# Nanobody mutations against a Flavobacteriales uridine kinase

Target, uridine kinase from Flavobacteriales: MEIKTKIIGISGASASGKTSASKKVINSLNQENTLLISQDCYYKNYNHLSFEQRNHQNFDHPDSLDLRLLETHIKSLQTGIAVDQPIYDFSSHLRQNKTNKIFPKKIIIIEGTLIFSQNFLRQLFDMTIYVDLNQKECLERRIIRDFHERGRSKESILDQYQKTVKPMFEKFVLPGKLYADLIIPGIDNDKEITKIIEYLQEI

Starting nanobody (VHH), numbered sequentially along the chain: QVQLVESGGGLVQAEGSLRLSCLVSGDTSNARTMGWYRQAPGKQREFVARIFSFGALDYADSVRGRFTISKDNSKKTLYLQMGSLQPEDTAVYYCRLISTDLYWGQGTQVTVSS

Structure prediction before any mutation:
């Protein structure tokens, strides 16, 4: 009998440290047996819209994401079937024509802000982790990241934060904390990460 | 629907032991994580212990080494064996089930006298 695949959800606010925590977990495990899936790959492809129209989409709302495709891919991987993961370009707000073929692993980590917002995704997880960081620190980190890594002006970042990021966080992301098995800090979390690794290695 | 019914609480002297039970009824097909929480008077509800769907155990630091969580799938019962009890362990103890939704029991009182 094959060992049952473990599906781990790691969520938290944008710039909370959730991606860093996810990487710490995966880098401490046998990488031949572990797969990381980012929600960010699953934004809908609005290739029929102009760049200006795409740029004005509410990317912090669950409707911006193809979360049913994510569900399908997780289920396929659980049953031993490889999938073609979308590749998303954040500068153009488009999916690329090529995909990334990903293969089943014993541990699959799903990382994203909105993965706890939908009942059909929550039912797939064997463990749920919420990465917690106060919103002032999240905004400061978001300004740095989006300015340097995504080519956005500070004024654009702040405007998006007030109009969409903060309201969508409060409505869709923060309630996910209630569904979490574990709540860990977004910084100085090595102790918590070590415990998570221990739980995942107890088969 | 899922129902959780705790039992086994009571009055016990310091250094004593108690075993709490949580009977789970209803549709548990999507059950993932089961655990115990507690709430002392005037305090927030706090985590005590849990068991993940894949069998790993987790304890709050304040109870590690003194409490043991276990389950019996044939009886649909979650247990908390509490040893070396101290007055600080006095609280209402709640069973929790995490599935697609969250479920709480009504709680059972544990009182530890000095």
């Amino acid at each position: 009998m094959e060992i049952k695949t473990k599906i781990i959800g790691i969520s938290g606010a944008s710039a909370s440290g959730k991606t860093s925590a996810s990487k710490k977990v995966i880098n401490s495990l046998n990488q031949e047996n572990t797969l990381l899936i980012s929600q960010d790959c699953y934004y809908k492809n609005y290739n029929h819209l102009s760049f200006e129209q795409r740029n004005h989409q509410n990317f912090d709302h669950p409707d911006s994401l193809d979360l049913r495709l994510l569900e399908t891919h997780i289920k396929s991987l659980q049953t031993g079937i490889a999938v073609d993961q979308p590749i998303y370009d954040f500068s153009s707000h488009l999916r690329q024509n090529k995909t990334n073929k990903i293969f089943p692993k014993k541990i699959i980590i799903i990382e994203g802000t909105l993965i706890f917002s939908q009942n059909f995704l929550r039912q797939l997880f064997d463990m749920t982790i919420y990465v917690d960081l106060n919103q002032k620190e999240c905004l400061e980190r978001r300004i740095i990241r989006d300015f340097h890594e995504r080519g956005r002006s500070k004024e654009s970042i702040l405007d998006q934060y007030q109009k969409t990021v903060k309201p969508m966080f409060e409505k869709f992301v923060l309630p996910g904390k209630l569904y979490a098995d574990l709540i860990i800090p977004g910084i100085d979390n090595d102790k918590e990460i070590t415990k998570i690794i221990e739980y995942l290695q107890e088969i | 629907q899922v129902q959780l019914v705790e039992s086994g609480g009571g009055l016990v002297q310091a250094e004593g032991s108690l075993r709490l039970s949580c009977l789970v009824s209803g549709d548990t097909s999507n059950a993932r994580t089961m655990g115990w929480y507690r709430q002392a008077p005037g305090k927030q509800r706090e985590f005590v212990a849990r068991i993940f769907s894949f069998g790993a155990l987790d304890y709050a630091d304040s109870v590690r080494g003194r409490f043991t969580i276990s389950k019996d799938n044939s009886k649909k019962t979650l247990y908390l064996q509490m040893g070396s009890l101290q007055p600080e362990d006095t609280a209402v103890y709640y069973c929790r089930l995490i599935s697609t939704d969250l479920y709480w029991g009504q709680g059972t009182q544990v009182t530890v006298s000095s």

All structures and effects on binding described here came from computation, not from experiments.

## Asp58Tyr and Tyr59Arg

In the nanobody's CDR2, Asp58 formed a salt bridge with target Lys195 and both hydrogen-bonded to and packed against target Tyr199. Tyr59 only grazed Lys195. With both mutated, the design was far less likely to bind, by the model, and had no reliable pose. Removing an acid and adding a base beside a target lysine may have been unfavorable, though neither mutation was tested alone. The starting nanobody remained the current lead.

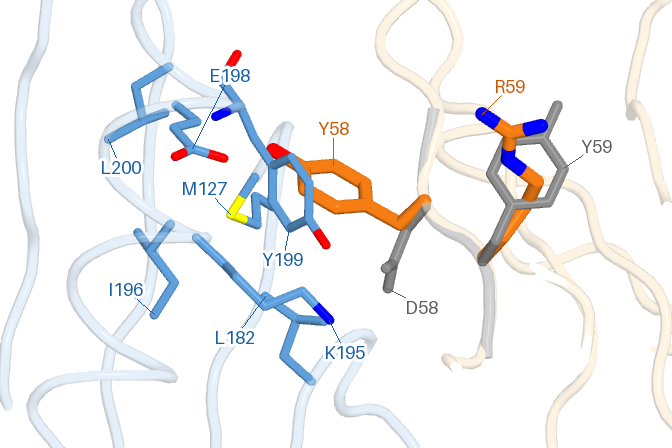
Asp58Tyr and Tyr59Arg laid onto the earlier pose near target Lys195 and Tyr199, with old side chains gray, new ones orange and target residues blue. Dashes in these pictures mark polar contacts in a single prediction; the text counts only contacts that most of the models share.

## Phe54Ile and Thr100Leu

Phe54 in CDR2 lay against target Lys6, Asp126, Met127 and Tyr199. Thr100 in CDR3 touched target Asn119, and its backbone hydrogen-bonded to target Arg122. The modelled likelihood of binding stayed about the same, so neither mutation was kept. Ile54 reached only Asp126 and Tyr199, while Leu100 retained the backbone bond and packed against target Arg122 and Gln123. Gains and losses may have cancelled.

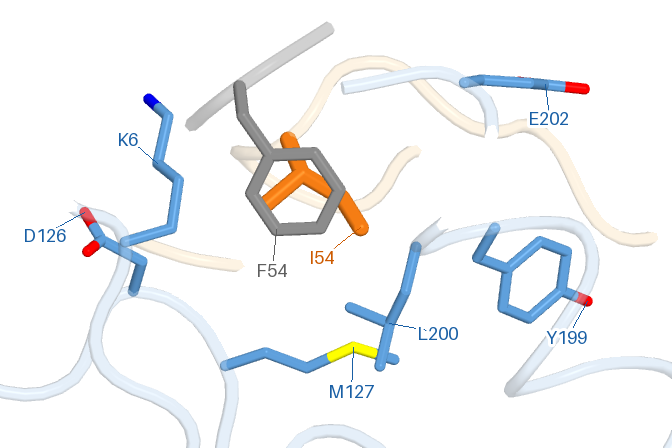
Phe54Ile near target Lys6, Asp126, Met127 and Tyr199.

## Ile98Ala

Ile98 in CDR3 made only glancing contact with target Tyr179, Ala180 and Asp181. The alanine version was more likely to bind, by the model, and became the current lead. Ala98 just brushed Asp181, so new contacts did not explain the gain. Perhaps the smaller side chain let the loop settle more easily.

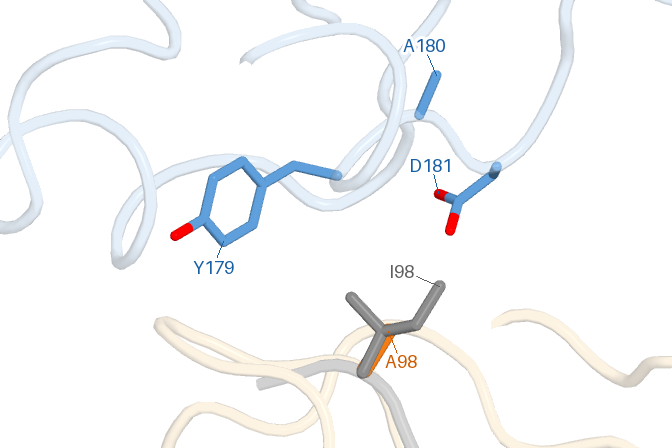
Ile98Ala beside target Tyr179, Ala180 and Asp181.

## Ser53Ile and Asp58Pro

Ser53 in CDR2 hydrogen-bonded to target Asp126, while Asp58 engaged target Lys195 and Tyr199. The model rated this pair much less likely to bind than the current lead and found no dependable pose. Neither new side chain can hydrogen-bond, and proline could also have distorted the backbone, but their effects could not be separated.

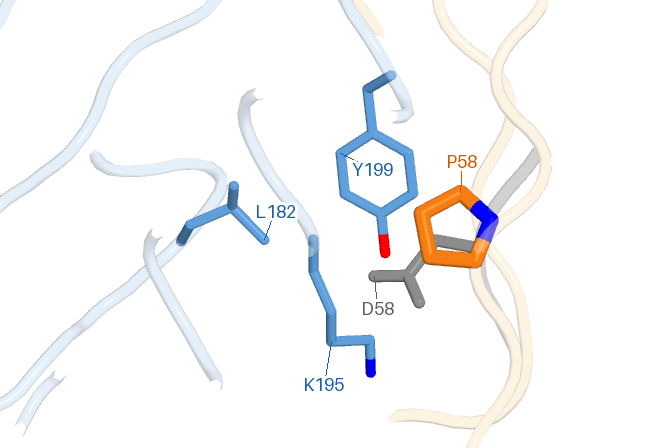
Asp58Pro laid onto the earlier pose near target Leu182, Lys195 and Tyr199.

## Asp58Lys

This mutation reversed the charge of the residue paired with target Lys195 and bonded to target Tyr199. Binding became far less likely in the model, with no convincing pose. Repulsion is a plausible cause, since the new lysine would face Lys195, which already had the nanobody's Arg64 nearby.

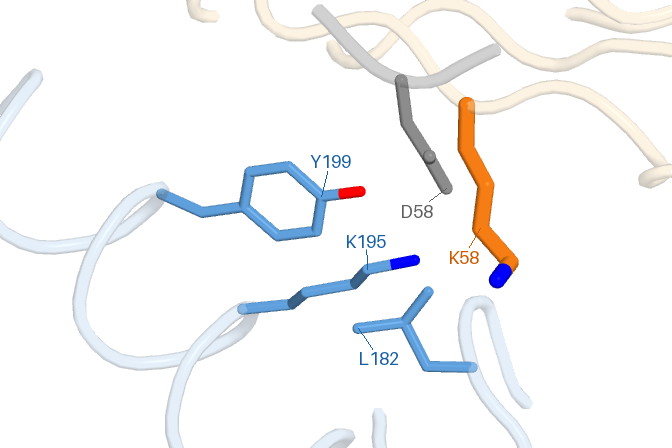
Asp58Lys near target Leu182, Lys195 and Tyr199.

## Phe52Thr and Ala56Leu

Within CDR2, Phe52 rested on target Met127, Asp181 and Tyr199, and Ala56 also touched Tyr199. By the model, the design was less likely to bind, and it was set aside. The nanobody adopted a different pose, with Thr52 against target Tyr179 and Leu56 against target Leu178 and Tyr179. Losing the ring, crowding position 56, or both may have dislodged it.

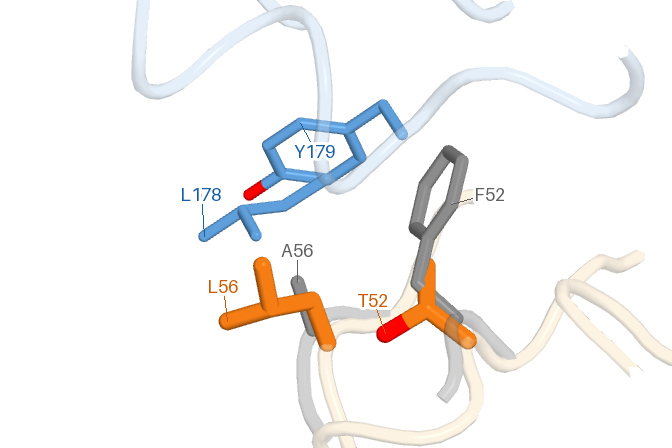
Phe52Thr and Ala56Leu near target Leu178 and Tyr179, with the old binder laid onto the new pose.

## Arg32Tyr

Arg32 in CDR1 formed a salt bridge with target Asp181 and hydrogen-bonded to target Thr128 and the backbone of target Tyr179. It also packed along the target's Phe125–Asp126 loop. Tyrosine left the nanobody much less likely to bind, by the model, and no pose could be trusted. A neutral, rigid ring probably could not replace arginine's charge, reach and multiple hydrogen-bond donors.

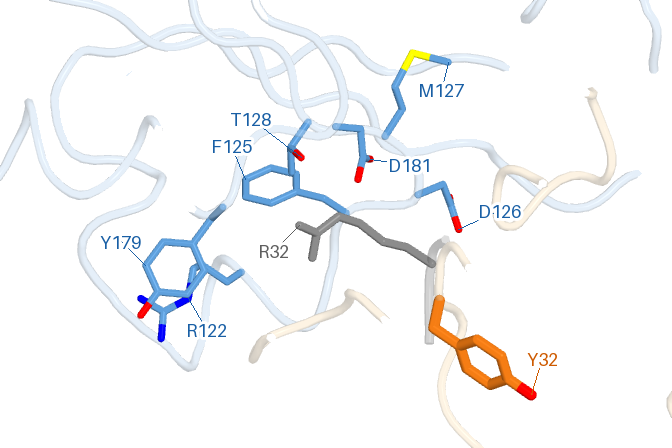
Arg32Tyr laid onto the earlier pose among target Phe125, Asp126, Thr128, Tyr179 and Asp181.

## Phe54Val and Asp58Lys

In the current lead, Phe54 covered target Lys6, Asp126, Met127, Tyr199 and Ile203, and Asp58 still met target Lys195 and Tyr199. The predicted chance of binding fell sharply, leaving no credible pose. Asp58Lys had done the same alone, so this design revealed little about valine at 54.

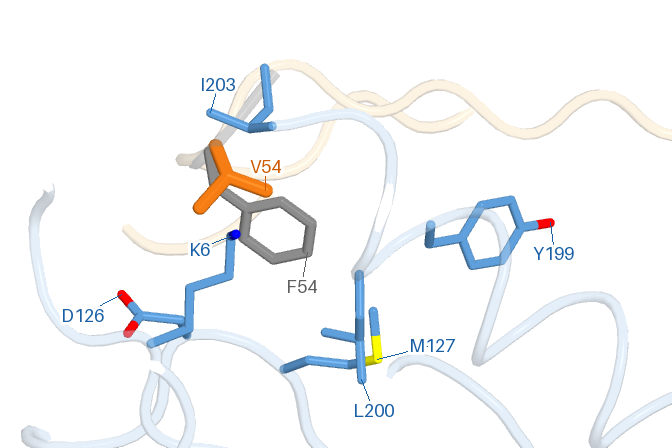
Phe54Val laid onto the earlier pose near target Lys6, Asp126, Met127, Tyr199 and Ile203.

## Thr33His

Thr33 in CDR1 sat against target Asp181 and hydrogen-bonded to it. With histidine there, the model judged binding far less likely and could not place the nanobody reliably. Histidine can hydrogen-bond too, but its ring was probably too bulky for this spot.

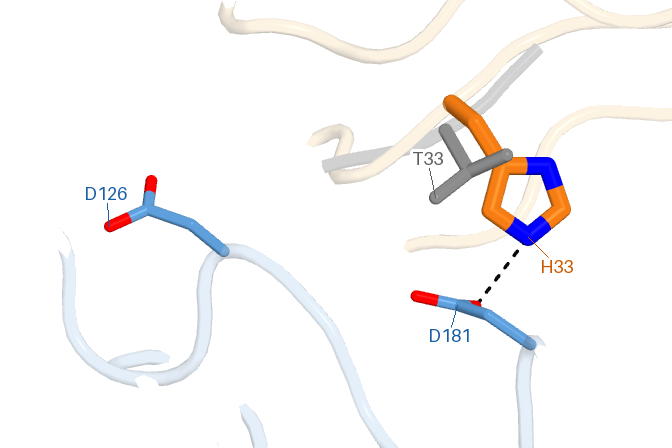
Thr33His near target Asp126 and Asp181.

## Ser53Asn and Leu102Val

Ser53 bonded to target Asp126, and Leu102 in CDR3 leaned on the target's helical Leu178 and Tyr179. Together these mutations made binding more likely, by the model, and both entered the current lead. Asn53 preserved the hydrogen bond, while Val102 touched only Tyr179. The nanobody's Arg96 gained a hydrogen bond to the backbone of target Ala180. CDR3 may have seated better, but neither mutation could be credited individually.

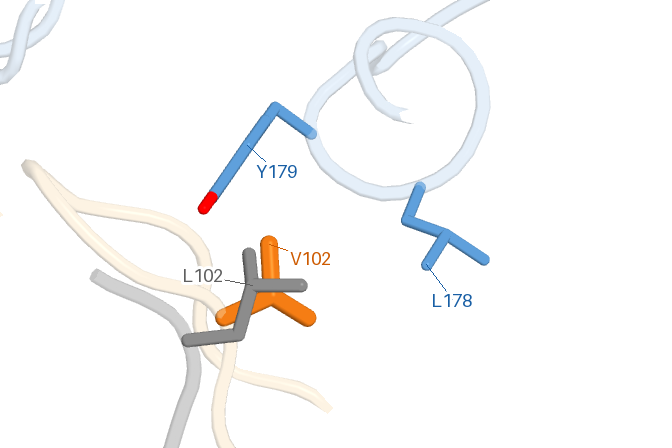
Leu102Val beside target Leu178 and Tyr179.

## Phe52Ile

The ring of Phe52 spanned target Met127, Asp181 and Tyr199. Isoleucine was predicted to make binding less likely and was not kept. It retained only the Tyr199 contact, and the nearby Phe54 lost its own contact with that tyrosine. This patch seemed to need a broad ring rather than just a hydrophobic side chain.

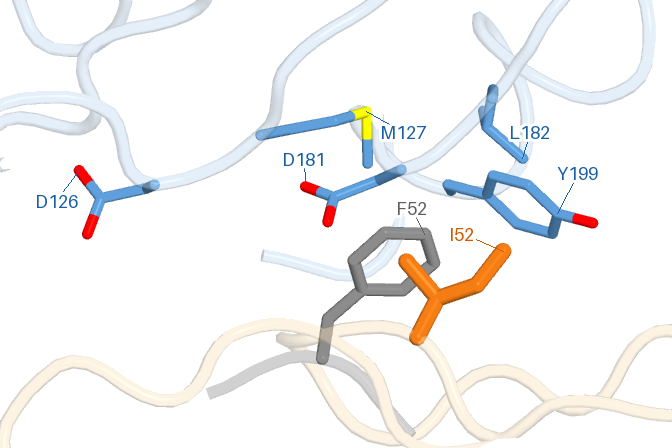
Phe52Ile near target Met127, Asp181, Leu182 and Tyr199.

## Asn30Gly and Thr100Phe

Asn30 in CDR1 skimmed target Gln123, while Thr100 touched target Asn119 and made its backbone bond to target Arg122. The resulting design was less likely to bind than the current lead, by the model. Gly30 made no lasting contact. Phe100 kept the backbone bond and packed against Asn119 and Gln123, but the nanobody's Asp101 lost a salt bridge to Arg122. The ring may have disturbed that pairing, although extra flexibility from glycine could also have contributed.

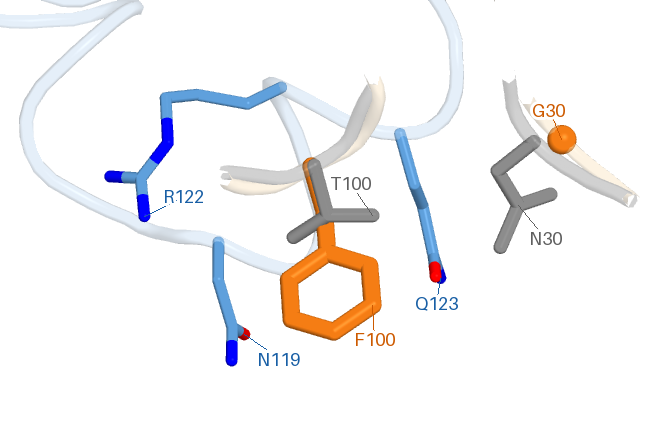
Thr100Phe and Asn30Gly near target Asn119, Arg122 and Gln123.

## Asp101Pro

Asp101 in CDR3 supplied the salt bridge to target Arg122. Proline made the nanobody far less likely to bind in the model. It had no steady contact with the target, and the nanobody's Arg32 lost its grip on target Asp126 and Thr128. The missing charge and a constrained backbone probably unsettled the interface beyond CDR3.

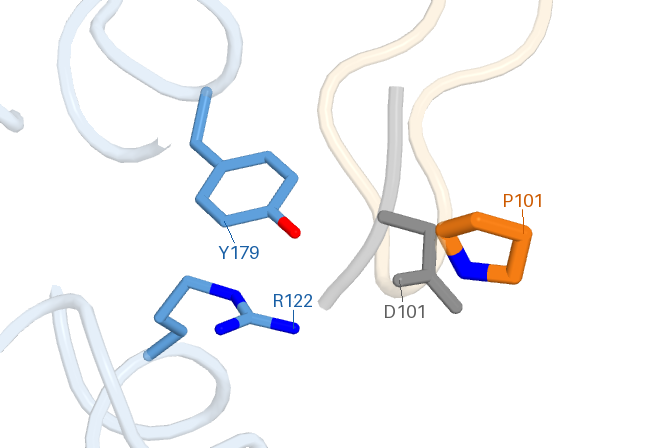
Asp101Pro near target Arg122 and Tyr179.

## Phe52Trp

Here a larger ring replaced the one resting on target Met127, Asp181 and Tyr199. The design was about as likely to bind as before, by the model, so phenylalanine stayed. Trp52 held the same contacts and added target Leu182. Either aromatic apparently covered the patch adequately.

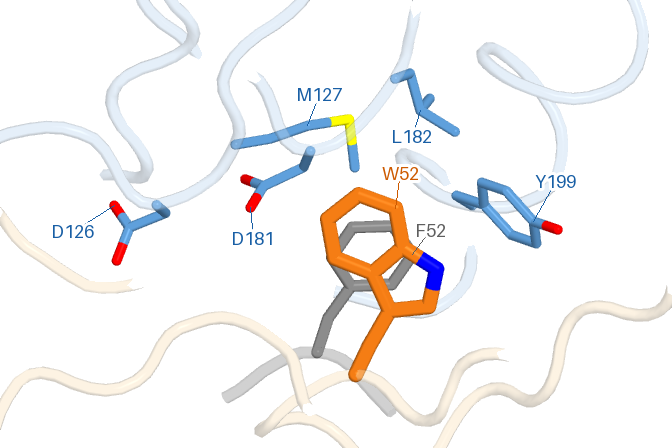
Phe52Trp near target Met127, Asp181, Leu182 and Tyr199.

## Val102Pro

Val102 packed against target Tyr179. The model found the proline version less likely to bind, and valine was retained. Pro102 still touched Tyr179, so the contacts offered no explanation. Proline's restricted backbone may have suited the base of CDR3 poorly.

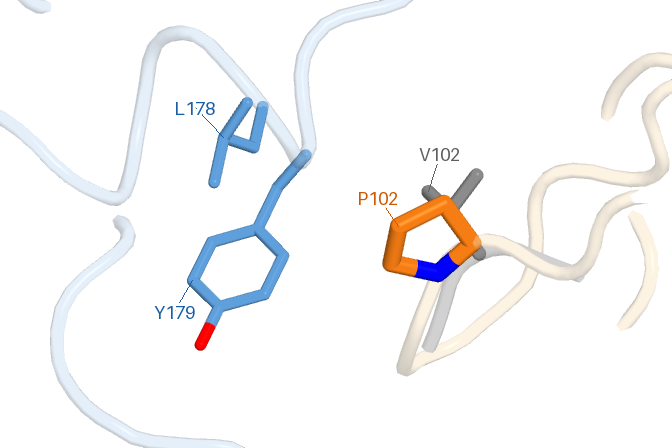
Val102Pro beside target Leu178 and Tyr179.

## Asp58Met

In the current lead, Asp58 still bonded to and packed against target Tyr199 but no longer paired with target Lys195. Methionine left the modelled likelihood of binding essentially unchanged and was not adopted. It packed against target Leu182 and Tyr199, and the backbone of nanobody Leu57 gained a hydrogen bond to Tyr199, while Phe52 and Phe54 both slipped off that tyrosine. An acid was thus dispensable in this background, where a flexible, neutral side chain apparently compensated.

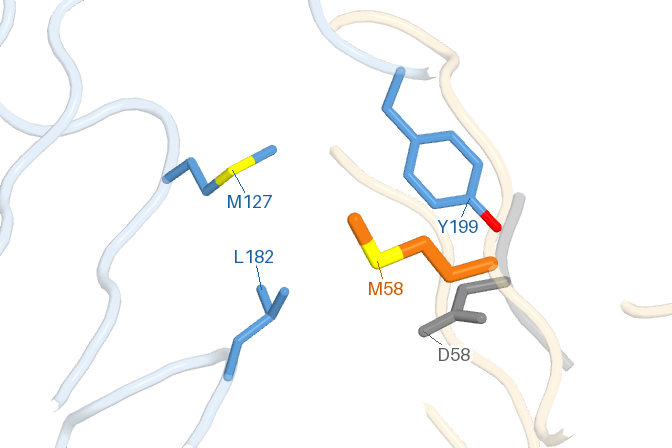
Asp58Met near target Met127, Leu182 and Tyr199.

## Asn53Ile

Asn53 hydrogen-bonded to target Asp126. With isoleucine, the design was less likely to bind, by the model, and the current lead stood. Ile53 merely packed against Asp126, and the nanobody's Phe52 lost contact with target Asp181. Placing a nonpolar group against a carboxylate in place of a hydrogen bond was the likely cost.

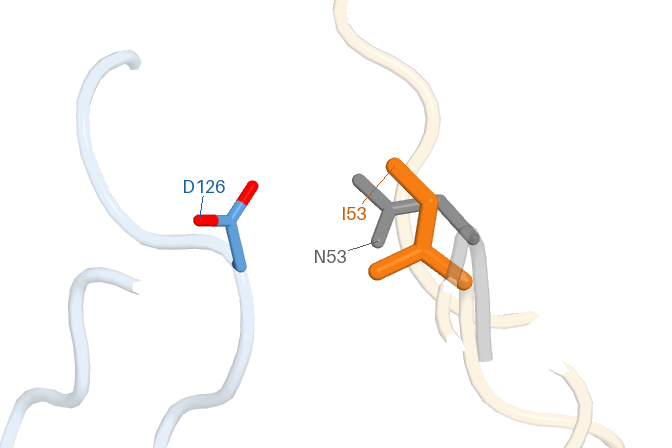
Asn53Ile beside target Asp126.

## Thr33Ser and Thr100Gly

Thr33 bonded to and pressed against target Asp181, and Thr100 touched target Asn119 while its backbone bonded to target Arg122. This pair was more likely to bind, by the model, and became the current lead. Ser33 and Gly100 kept the hydrogen bonds but gave up the packing. On the nanobody, Arg96 gained a salt bridge to Asp181, Arg50 packed against it, and Arg32 regained contact with target Phe125. Smaller residues may have allowed a closer approach, though the contribution of each was unresolved.

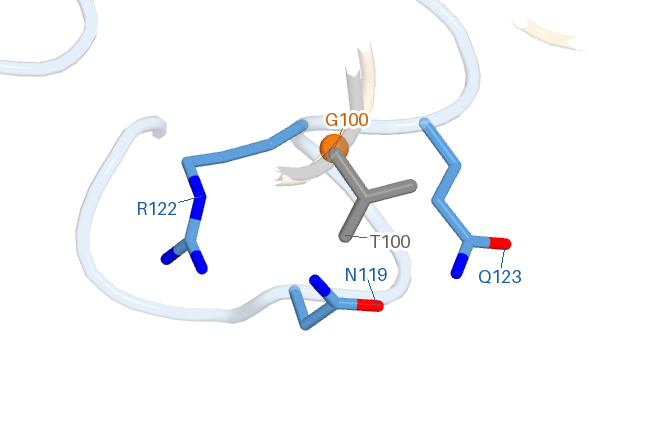
Thr100Gly near target Asn119, Arg122 and Gln123.

## What this target wants from a binder

The best design carried Thr33Ser, Ser53Asn, Ile98Ala, Thr100Gly and Leu102Val. By the model, it was far more likely to bind than the starting nanobody, and its interface was predicted with confidence.

Final sequence: QVQLVESGGGLVQAEGSLRLSCLVSGDTSNARSMGWYRQAPGKQREFVARIFNFGALDYADSVRGRFTISKDNSKKTLYLQMGSLQPEDTAVYYCRLASGDVYWGQGTQVTVSS

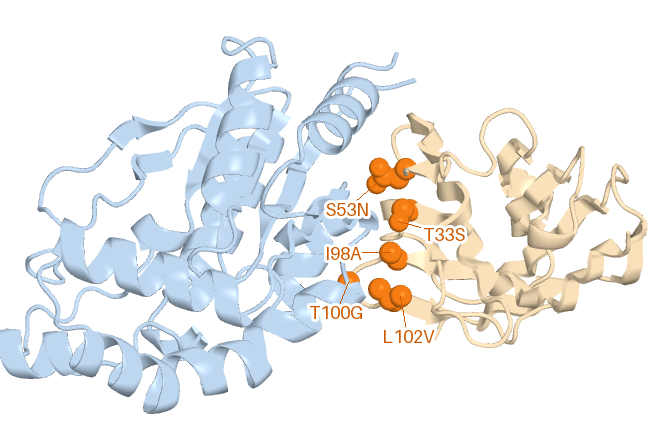
The final complex, with the target pale blue, the nanobody pale orange and side chains that differ from the start as orange spheres.

The predictions favored surrounding target Asp181 with positive charges and hydrogen-bond donors. Nanobody Arg32 and Arg96 formed salt bridges to it, Arg50 bonded to its backbone, and a small hydroxyl side chain at 33 bonded to it as well.

In CDR2, they favored an aromatic at 52 over target Met127, Leu182 and Tyr199, and a polar donor at 53 for target Asp126. Position 54 appeared more tolerant. Position 58 accepted aspartate or methionine against Tyr199, and framework Asp61 ended up pairing with target Lys191 and Lys195.

In CDR3, they favored Asp101 opposite target Arg122, small residues at 98 and 100, and a modest hydrophobic side chain at 102 against target Tyr179. Position 100 made its hydrogen bond through the backbone, so it needed no side chain.

The predictions argued against tyrosine at 32, bulk at 33, smaller nonaromatic residues at 52, a nonpolar residue at 53, positive charge at 58, and proline at 101 or 102.